# Mutating a minibinder against a bacterial CBS domain-containing protein

Target, a bacterial CBS domain-containing protein: MRERRDSPMLVRKYMTQNVVYANLLDGLHQTLVRMRERDIRHMPVLGNDGKLVGIISERDLRRPDFVDPDTNHARPFILDNHTTVEEAMTVTPSTISPDDQIVSALDLFITNHYGALPVVEGGEVVGILSTIDMLRAFRDSGAA

Starting minibinder: EEEEELALGSLIRRQYRFFVSVFHEYGEDFDDFFGGGGDFDDDDDDDYDRELIREVGDLLRALLPRLSRPDREELRRFAKEVRAR

The two are predicted to dock like this:
């Protein structure tokens, strides 16, 4: 099996392959606990059909308020399990292919304030690429 | 050859914009990304991600001379804009 040396800056080289998923109906407090226990900051969210429907991040769990749609007044954000992943996640996140160059991910991170991108191949999530993974790629390229 | 140099300059610029955004997302105050020595706290040694951010920042700073003066000025303005968010 040939090693991938001919194009070392592929997404598949730097992505995290052991993806941990959040469930739509999970509470936010239990989700944060899982993130801390697994030492991860981002979880893709699959729908009932197994397709990617969202992504939730540790930063999403720190939002200070929700605006009450009935009164249009800000409410304090309470990290508990009454609010679900579905309610807090980023819906329909941008994705990237494992065969894309890392540089293609730069523009997605710059224009979107996501901390991570699900990596999709053949309609299935095969990894997750975080801003930290991108920094590792820059270090390895000798961007210096 | 000139096309390759322009592409490299564009890549370096995009890497800097990305890095500024990462620095801001990790809650660090980067007072002068181009002026040398940020106030990034070195005493927090139990955070591997912050050490990686610092290391990459140093590498990217070493590349600043490859950018034109107008590009460096544009990046400085971008960093101020991100800080104001």

Nothing here was measured; every structure and every effect on binding is a prediction.

## Q15K + E55R

In the starting design, our reference, binder Q15 lay against target F138, and binder E55 formed a salt bridge with target R139. Following Q15K + E55R, the complex showed impaired predicted binding. The variant could not be placed reliably. Arginine facing arginine suggests repulsion, though the buried lysine that Q15K might create is also a suspect.

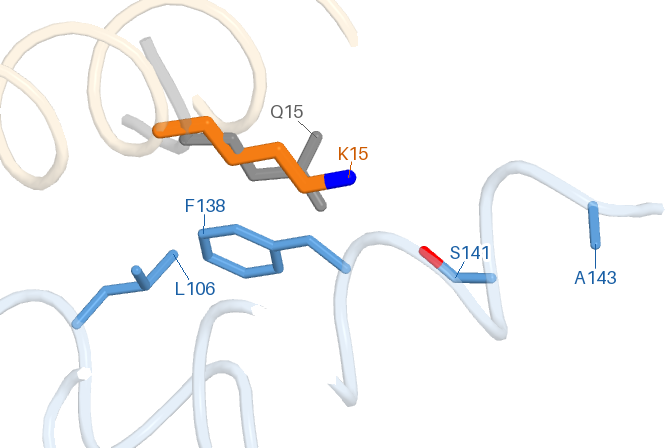
Q15K beside target L106, F138, S141 and A143, with the old side chain gray, the new one orange and target residues blue. In every panel, a dashed line is a polar contact in that particular model; some don't hold up in repeat predictions, and the text doesn't count them.

## Q15M + D44Q

Here binder Q15, the neighbor of target F138, changed along with D44, a loop residue without lasting target contact. The predicted consequence was preserved binding, and the reference stayed. M15 still met F138 and Q44 remained uninvolved, while the pose shifted and binder Y26 left target R41.

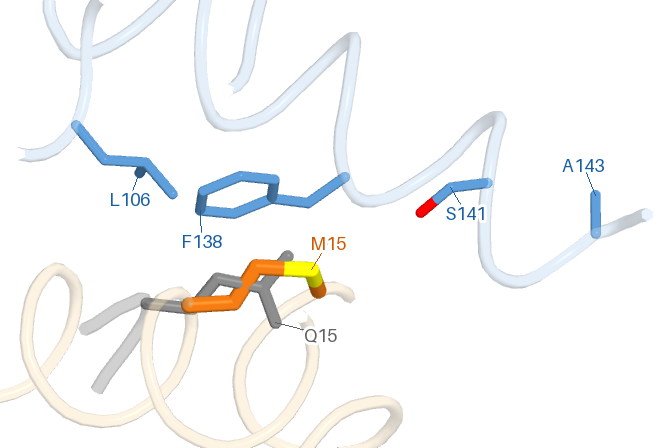
Q15M with target L106, F138, S141 and A143.

## R14K + L60Y

On the binder's first helix, R14 formed a salt bridge with target D107; on its third, L60 only grazed target A143. Predicted binding after these mutations deteriorated. Yet K14 kept the bridge and reached target L106, and Y60 met target F138, so the contacts leave the loss unexplained.

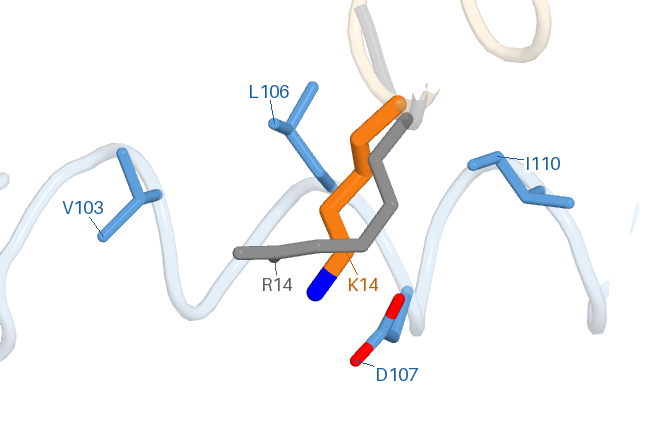
R14K with target V103, L106, D107 and I110.

## R14Q

Now binder R14, the partner of target D107, changed alone. Following R14Q, the modelled complex showed impaired binding. Q14 hydrogen-bonded to D107 and touched target L106, with some contacts traded elsewhere. A neutral hydrogen bond was probably a poor substitute for the charge pair.

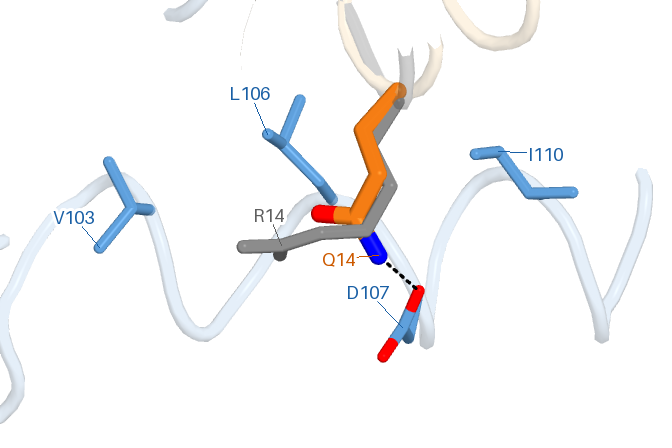
R14Q with target V103, L106, D107 and I110.

## E55S

Binder E55, on the third helix, rested against target R139 and paired with its charge. The consequence of E55S was greatly weakened predicted binding, with no trustworthy placement on the target. Serine is short and neutral, and since nothing else was mutated, we can infer that the glutamate's reach and charge mattered.

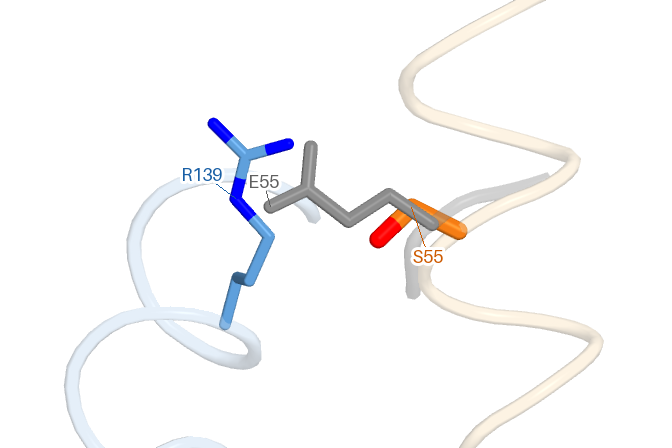
E55S with target R139.

## R14K + L52F + V56G + L63F

Binder R14 bridged to target D107. Along the third helix, L52 touched target L135 and R139, V56 touched L135 and F138, and L63 touched A143. Predicted binding after this combination deteriorated sharply, and the binder found no dependable position. Glycine may have left a cavity and loosened the helix, or the phenylalanines may have crowded the interface.

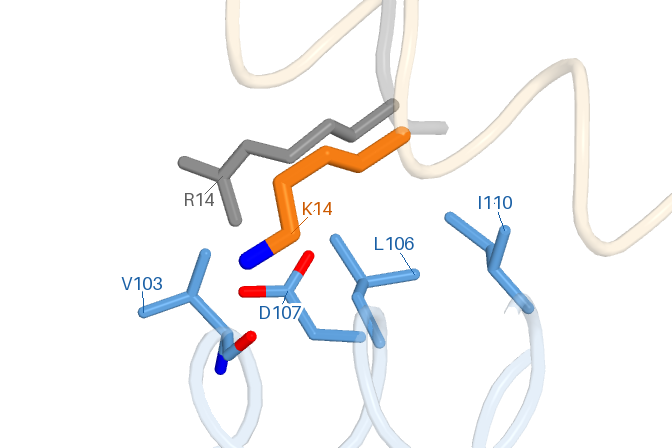
R14K, laid onto the reference pose, with target V103, L106, D107 and I110.

## Q15M + R17Y + F18I + G57A

On the first helix, binder Q15 touched target F138, R17 touched I110, and F18 spread across L106, F109, I110, T131, M134 and F138. Binder G57 had no regular partner. Following these mutations, the complex showed improved predicted binding, and this variant became the reference.

M15 now spanned target L135 and F138, Y17 stayed on I110, and I18 kept just L106, F109 and T131. Binder V22 gained target L135 as I53 lost it, and binder L63 left target A143. The nonpolar side chains may have fitted this greasy surface better, and A57, still out of contact, may have steadied its helix. No single mutation can take the credit.

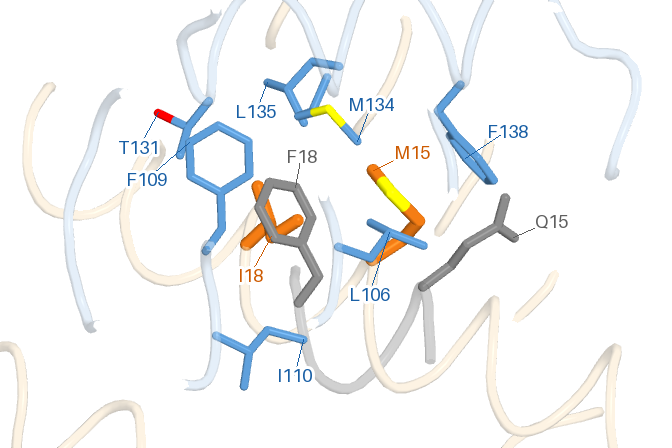
F18I and Q15M with target L106, F109, I110, T131, M134, L135 and F138.

## R14E + E25K + E55L + L63M

In the new reference, binder R14, E25 and E55 formed salt bridges with target D107, R41 and R139, respectively, and binder L63 touched target A144. The predicted consequence of these mutations was severely weakened binding. No credible pose emerged, plausibly because the charges at 14 and 25 now matched their former partners and position 55 had none.

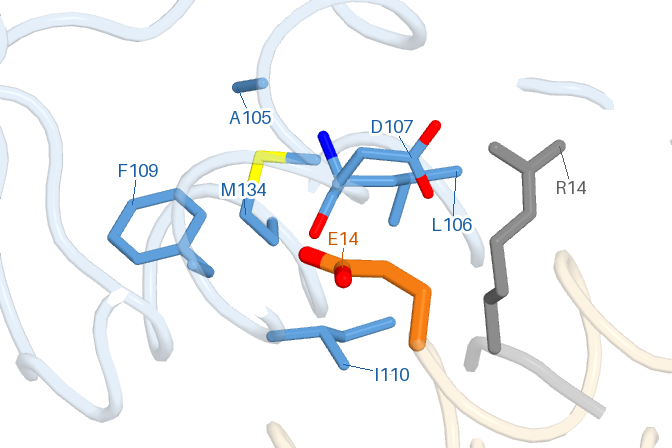
R14E, laid onto the reference pose, with target L106, D107, F109 and I110.

## I18V + L52W

Binder I18 sat against target L106, F109 and T131, and binder L52 against target L135, R136 and R139. Predicted binding after I18V + L52W deteriorated greatly. The binder adopted a different pose, with V18 out of steady contact and W52 against target R41 and I132. Perhaps valine was too small, tryptophan too large, or both.

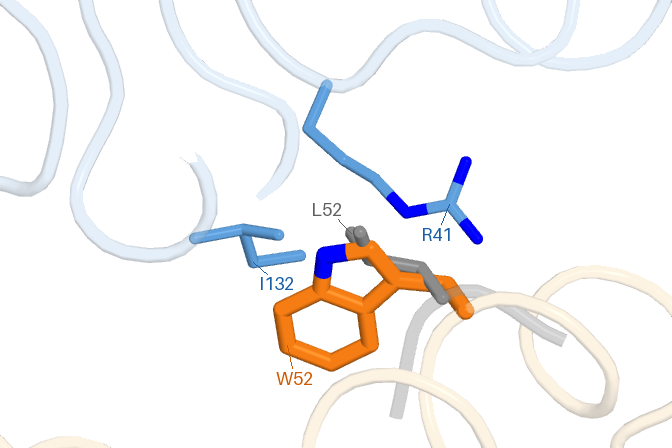
L52W with target R41 and I132, the old binder laid onto the new pose.

## E4R + L52G + I53E + L60P

Binder E4, in a loop, had no consistent target contact. On the third helix, L52 touched target L135, R136 and R139, I53 touched I132, and L60 touched F138. Following these mutations, the complex showed badly impaired predicted binding and no reliable arrangement. Glycine and proline tend to disrupt helices, and glutamate suits a hydrophobic neighbor poorly, so several causes were possible.

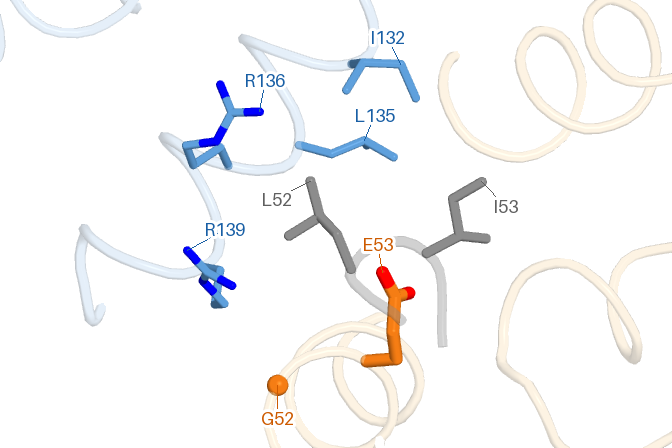
L52G and I53E, laid onto the reference pose, with target I132, L135, R136 and R139.

## S21Q

Binder S21, on the first helix, made no lasting contact with the target. The consequence of S21Q was strengthened predicted binding, and we carry it forward in the reference. Q21 hydrogen-bonded to the target backbone at F109 and Y114 and leaned against H113. Binder H24 also engaged target R59, and binder L59 reached target A144. The longer side chain apparently delivered an amide to backbone groups that serine could not reach.

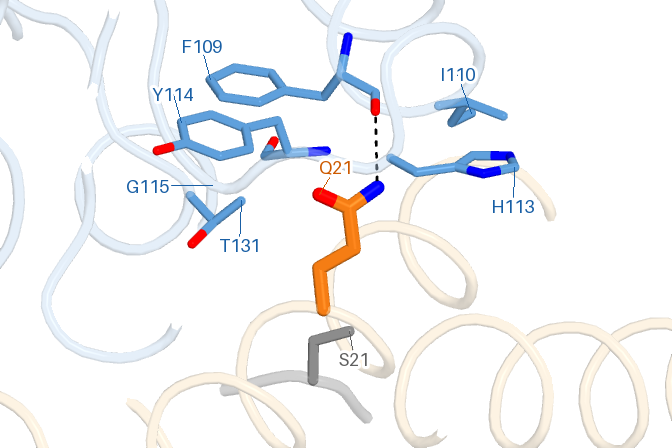
S21Q with target F109, I110, H113, Y114, G115 and T131.

## I18L + R83E

Binder I18 touched target L106, F109 and T131, while R83, on the fourth helix, had no steady partner. Computed binding after this pair deteriorated. L18 kept those neighbors and added target M134, and E83 stayed uninvolved. However, binder M15 traded target L135 for L106, and binder R85 lost target H113. Either mutation could have caused these rearrangements, which may have outweighed the added contact.

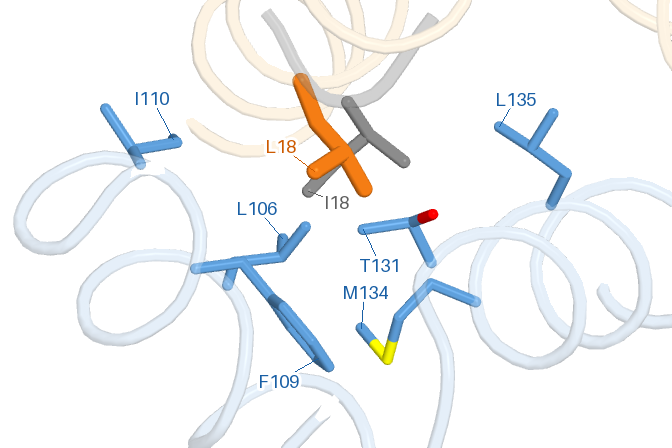
I18L with target L106, F109, I110, T131, M134 and L135.

## M15V + A84Y

Binder M15 lay across target L135 and F138; binder A84 stood clear of the interface. Following M15V + A84Y, the complex showed impaired predicted binding. V15 retained only F138, and Y84 found no partner. Binder Q21 lost its hydrogen bond to target F109, and binder H24 left target R59. Valine may have been too short, although Y84 was never tested separately.

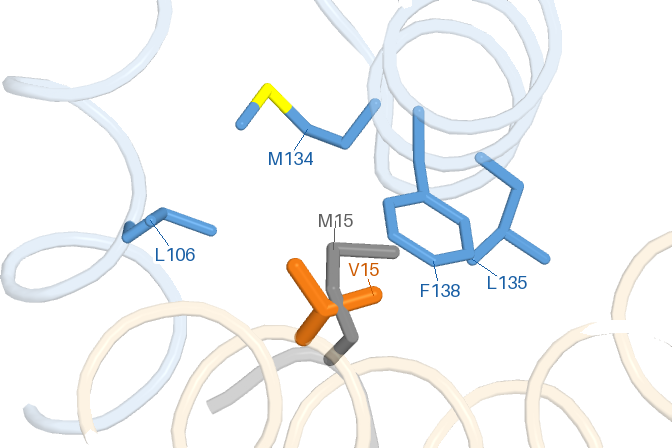
M15V with target L106, M134, L135 and F138.

## H24K + R85Q

Binder H24 hydrogen-bonded to target R59, and the binder's terminal R85 lay against target H113 and hydrogen-bonded to its backbone. The predicted consequence was weakened binding. K24 put a positive charge near R59, and Q85 lost touch with the target. Binder Q21 also lost its bond to target F109, and binder F78 left H113. Repulsion and a loosened hold around H113 could both have contributed.

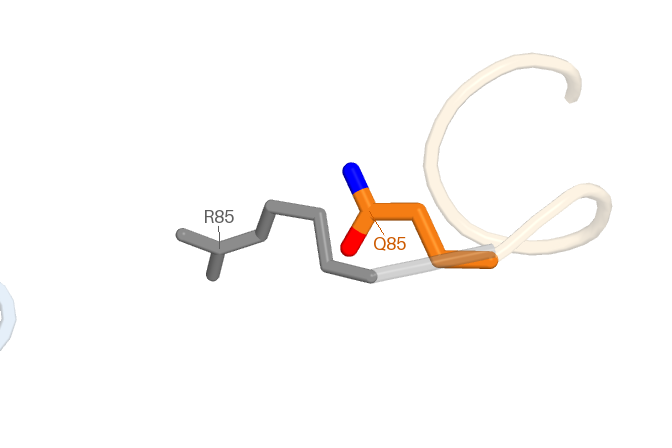
R85Q, with the old binder laid onto the new pose and no target residue near enough to draw.

## L11Y + R85K

Binder L11, on the first helix, only brushed target L106, F138 and A143, while binder R85 held target H113. Predicted binding after L11Y + R85K improved, making this the reference. Y11 settled against target V103, L106, F138 and A143. K85 stayed on H113 and made a backbone hydrogen bond to target R63. Binder I12 gained target F138 and A143, and binder V82 gained H113. The aromatic ring probably filled space that leucine had left open, though the lysine may share the credit.

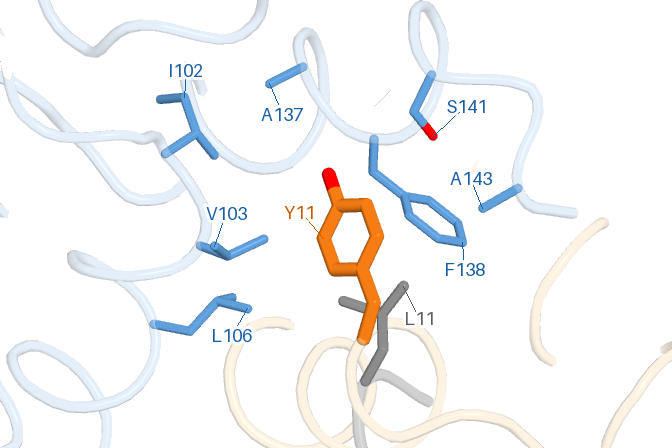
L11Y with target V103, L106, F138, S141 and A143.

## R50N

Binder R50, on the third helix, sat near target R41, another positive charge. Following R50N, the complex showed greatly impaired predicted binding. N50 made no stable contact. Binder I12 lost target F138 and A143 and binder F78 lost target I110, while binder Y48 and L59 gained target R139 and F138, respectively. Removing a repulsion might have been expected to help, and the local contacts do not explain the loss. Asparagine, a poor helix former, may have disturbed the binder itself.

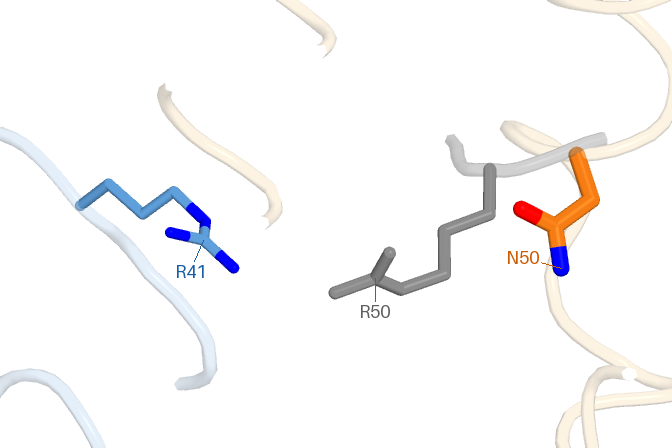
R50N with target R41.

## V22A + G27D

Binder V22 nestled against target T131 and L135, and G27, in a loop, just skimmed target R59. The consequence was much weaker predicted binding. The pose shifted, A22 only brushed target T131, I132 and L135, and D27 formed no lasting contact. Despite gains elsewhere, binder I12 lost target F138 and A143, and binder Y26 lost target I132. Alanine may have underfilled its site, or the loop may have needed glycine's flexibility.

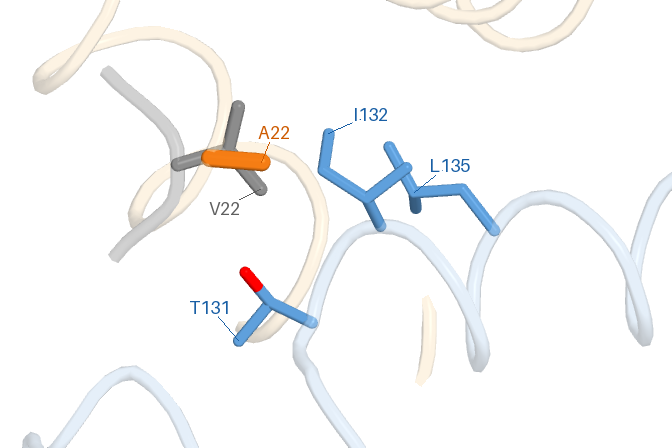
V22A with target T131, I132 and L135.

## I12L + R14Q + L64I + S68P

Binder I12 touched target F138 and A143, and R14 lay along target L106 and I110 while bridging to D107. Binder L64 and S68 had no regular target partners. Predicted binding after these mutations deteriorated markedly.

L12 kept only F138, Q14 exchanged the salt bridge for a hydrogen bond, and I64 and P68 stayed uninvolved. Binder Y11, I18 and Q21 lost target A143, L106 and the F109 hydrogen bond, respectively. R14Q had already been unfavorable alone, so it probably explains part of the drop.

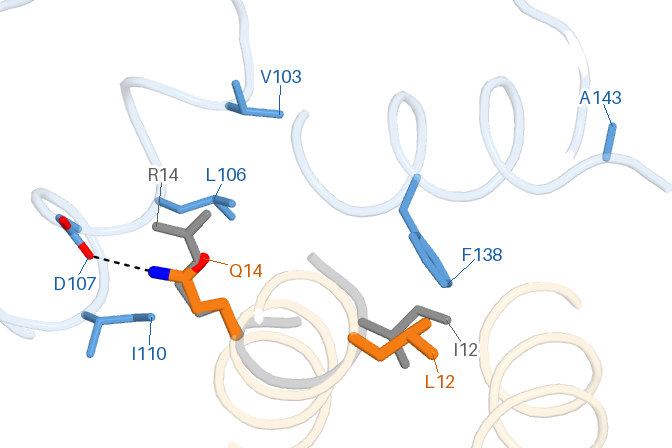
R14Q and I12L with target V103, L106, D107, I110, F138 and A143.

## The resulting design and what the target wants

The best design carried L11Y + Q15M + R17Y + F18I + S21Q + G57A + R85K. Its interface was modelled with confidence, and its predicted binding was far better than at the start.

Final minibinder: EEEEELALGSYIRRMYYIFVQVFHEYGEDFDDFFGGGGDFDDDDDDDYDRELIREVADLLRALLPRLSRPDREELRRFAKEVRAK

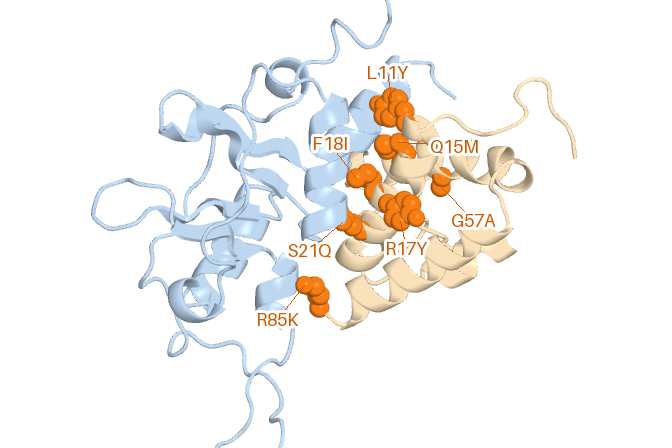
The whole final complex, with the target pale blue, the binder pale orange and side chains that differ from the start as orange spheres.

The predictions favored a closely fitted nonpolar surface over target L106, F109, I110, I132, L135 and F138. On the binder's first helix, that meant tyrosine at 11 and 17, isoleucine at 12 and 18, methionine at 15 and valine at 22. The third helix supplied aliphatic side chains at 52, 53, 56 and 60. These preferences came from combined mutations, so each is tentative.

The polar evidence was more direct. Single mutations favored binder R14 opposite target D107, binder E55 opposite target R139, and binder Q21 reaching the target backbone near F109. They also favored binder R50 over asparagine, despite its positive neighbor. Less certainly, the predictions favored binder H24 beside target R59 and a long, basic side chain at binder position 85 against target H113.

The predictions argued against neutralizing or reversing the salt bridges, adding positive charge opposite target R59 or R139, and putting glycine or proline into the third helix. Variants with smaller side chains at binder positions 15, 18 or 22 than the final ones, or an aromatic ring at 52, also fared poorly. Extra contacts alone did not ensure better predicted binding.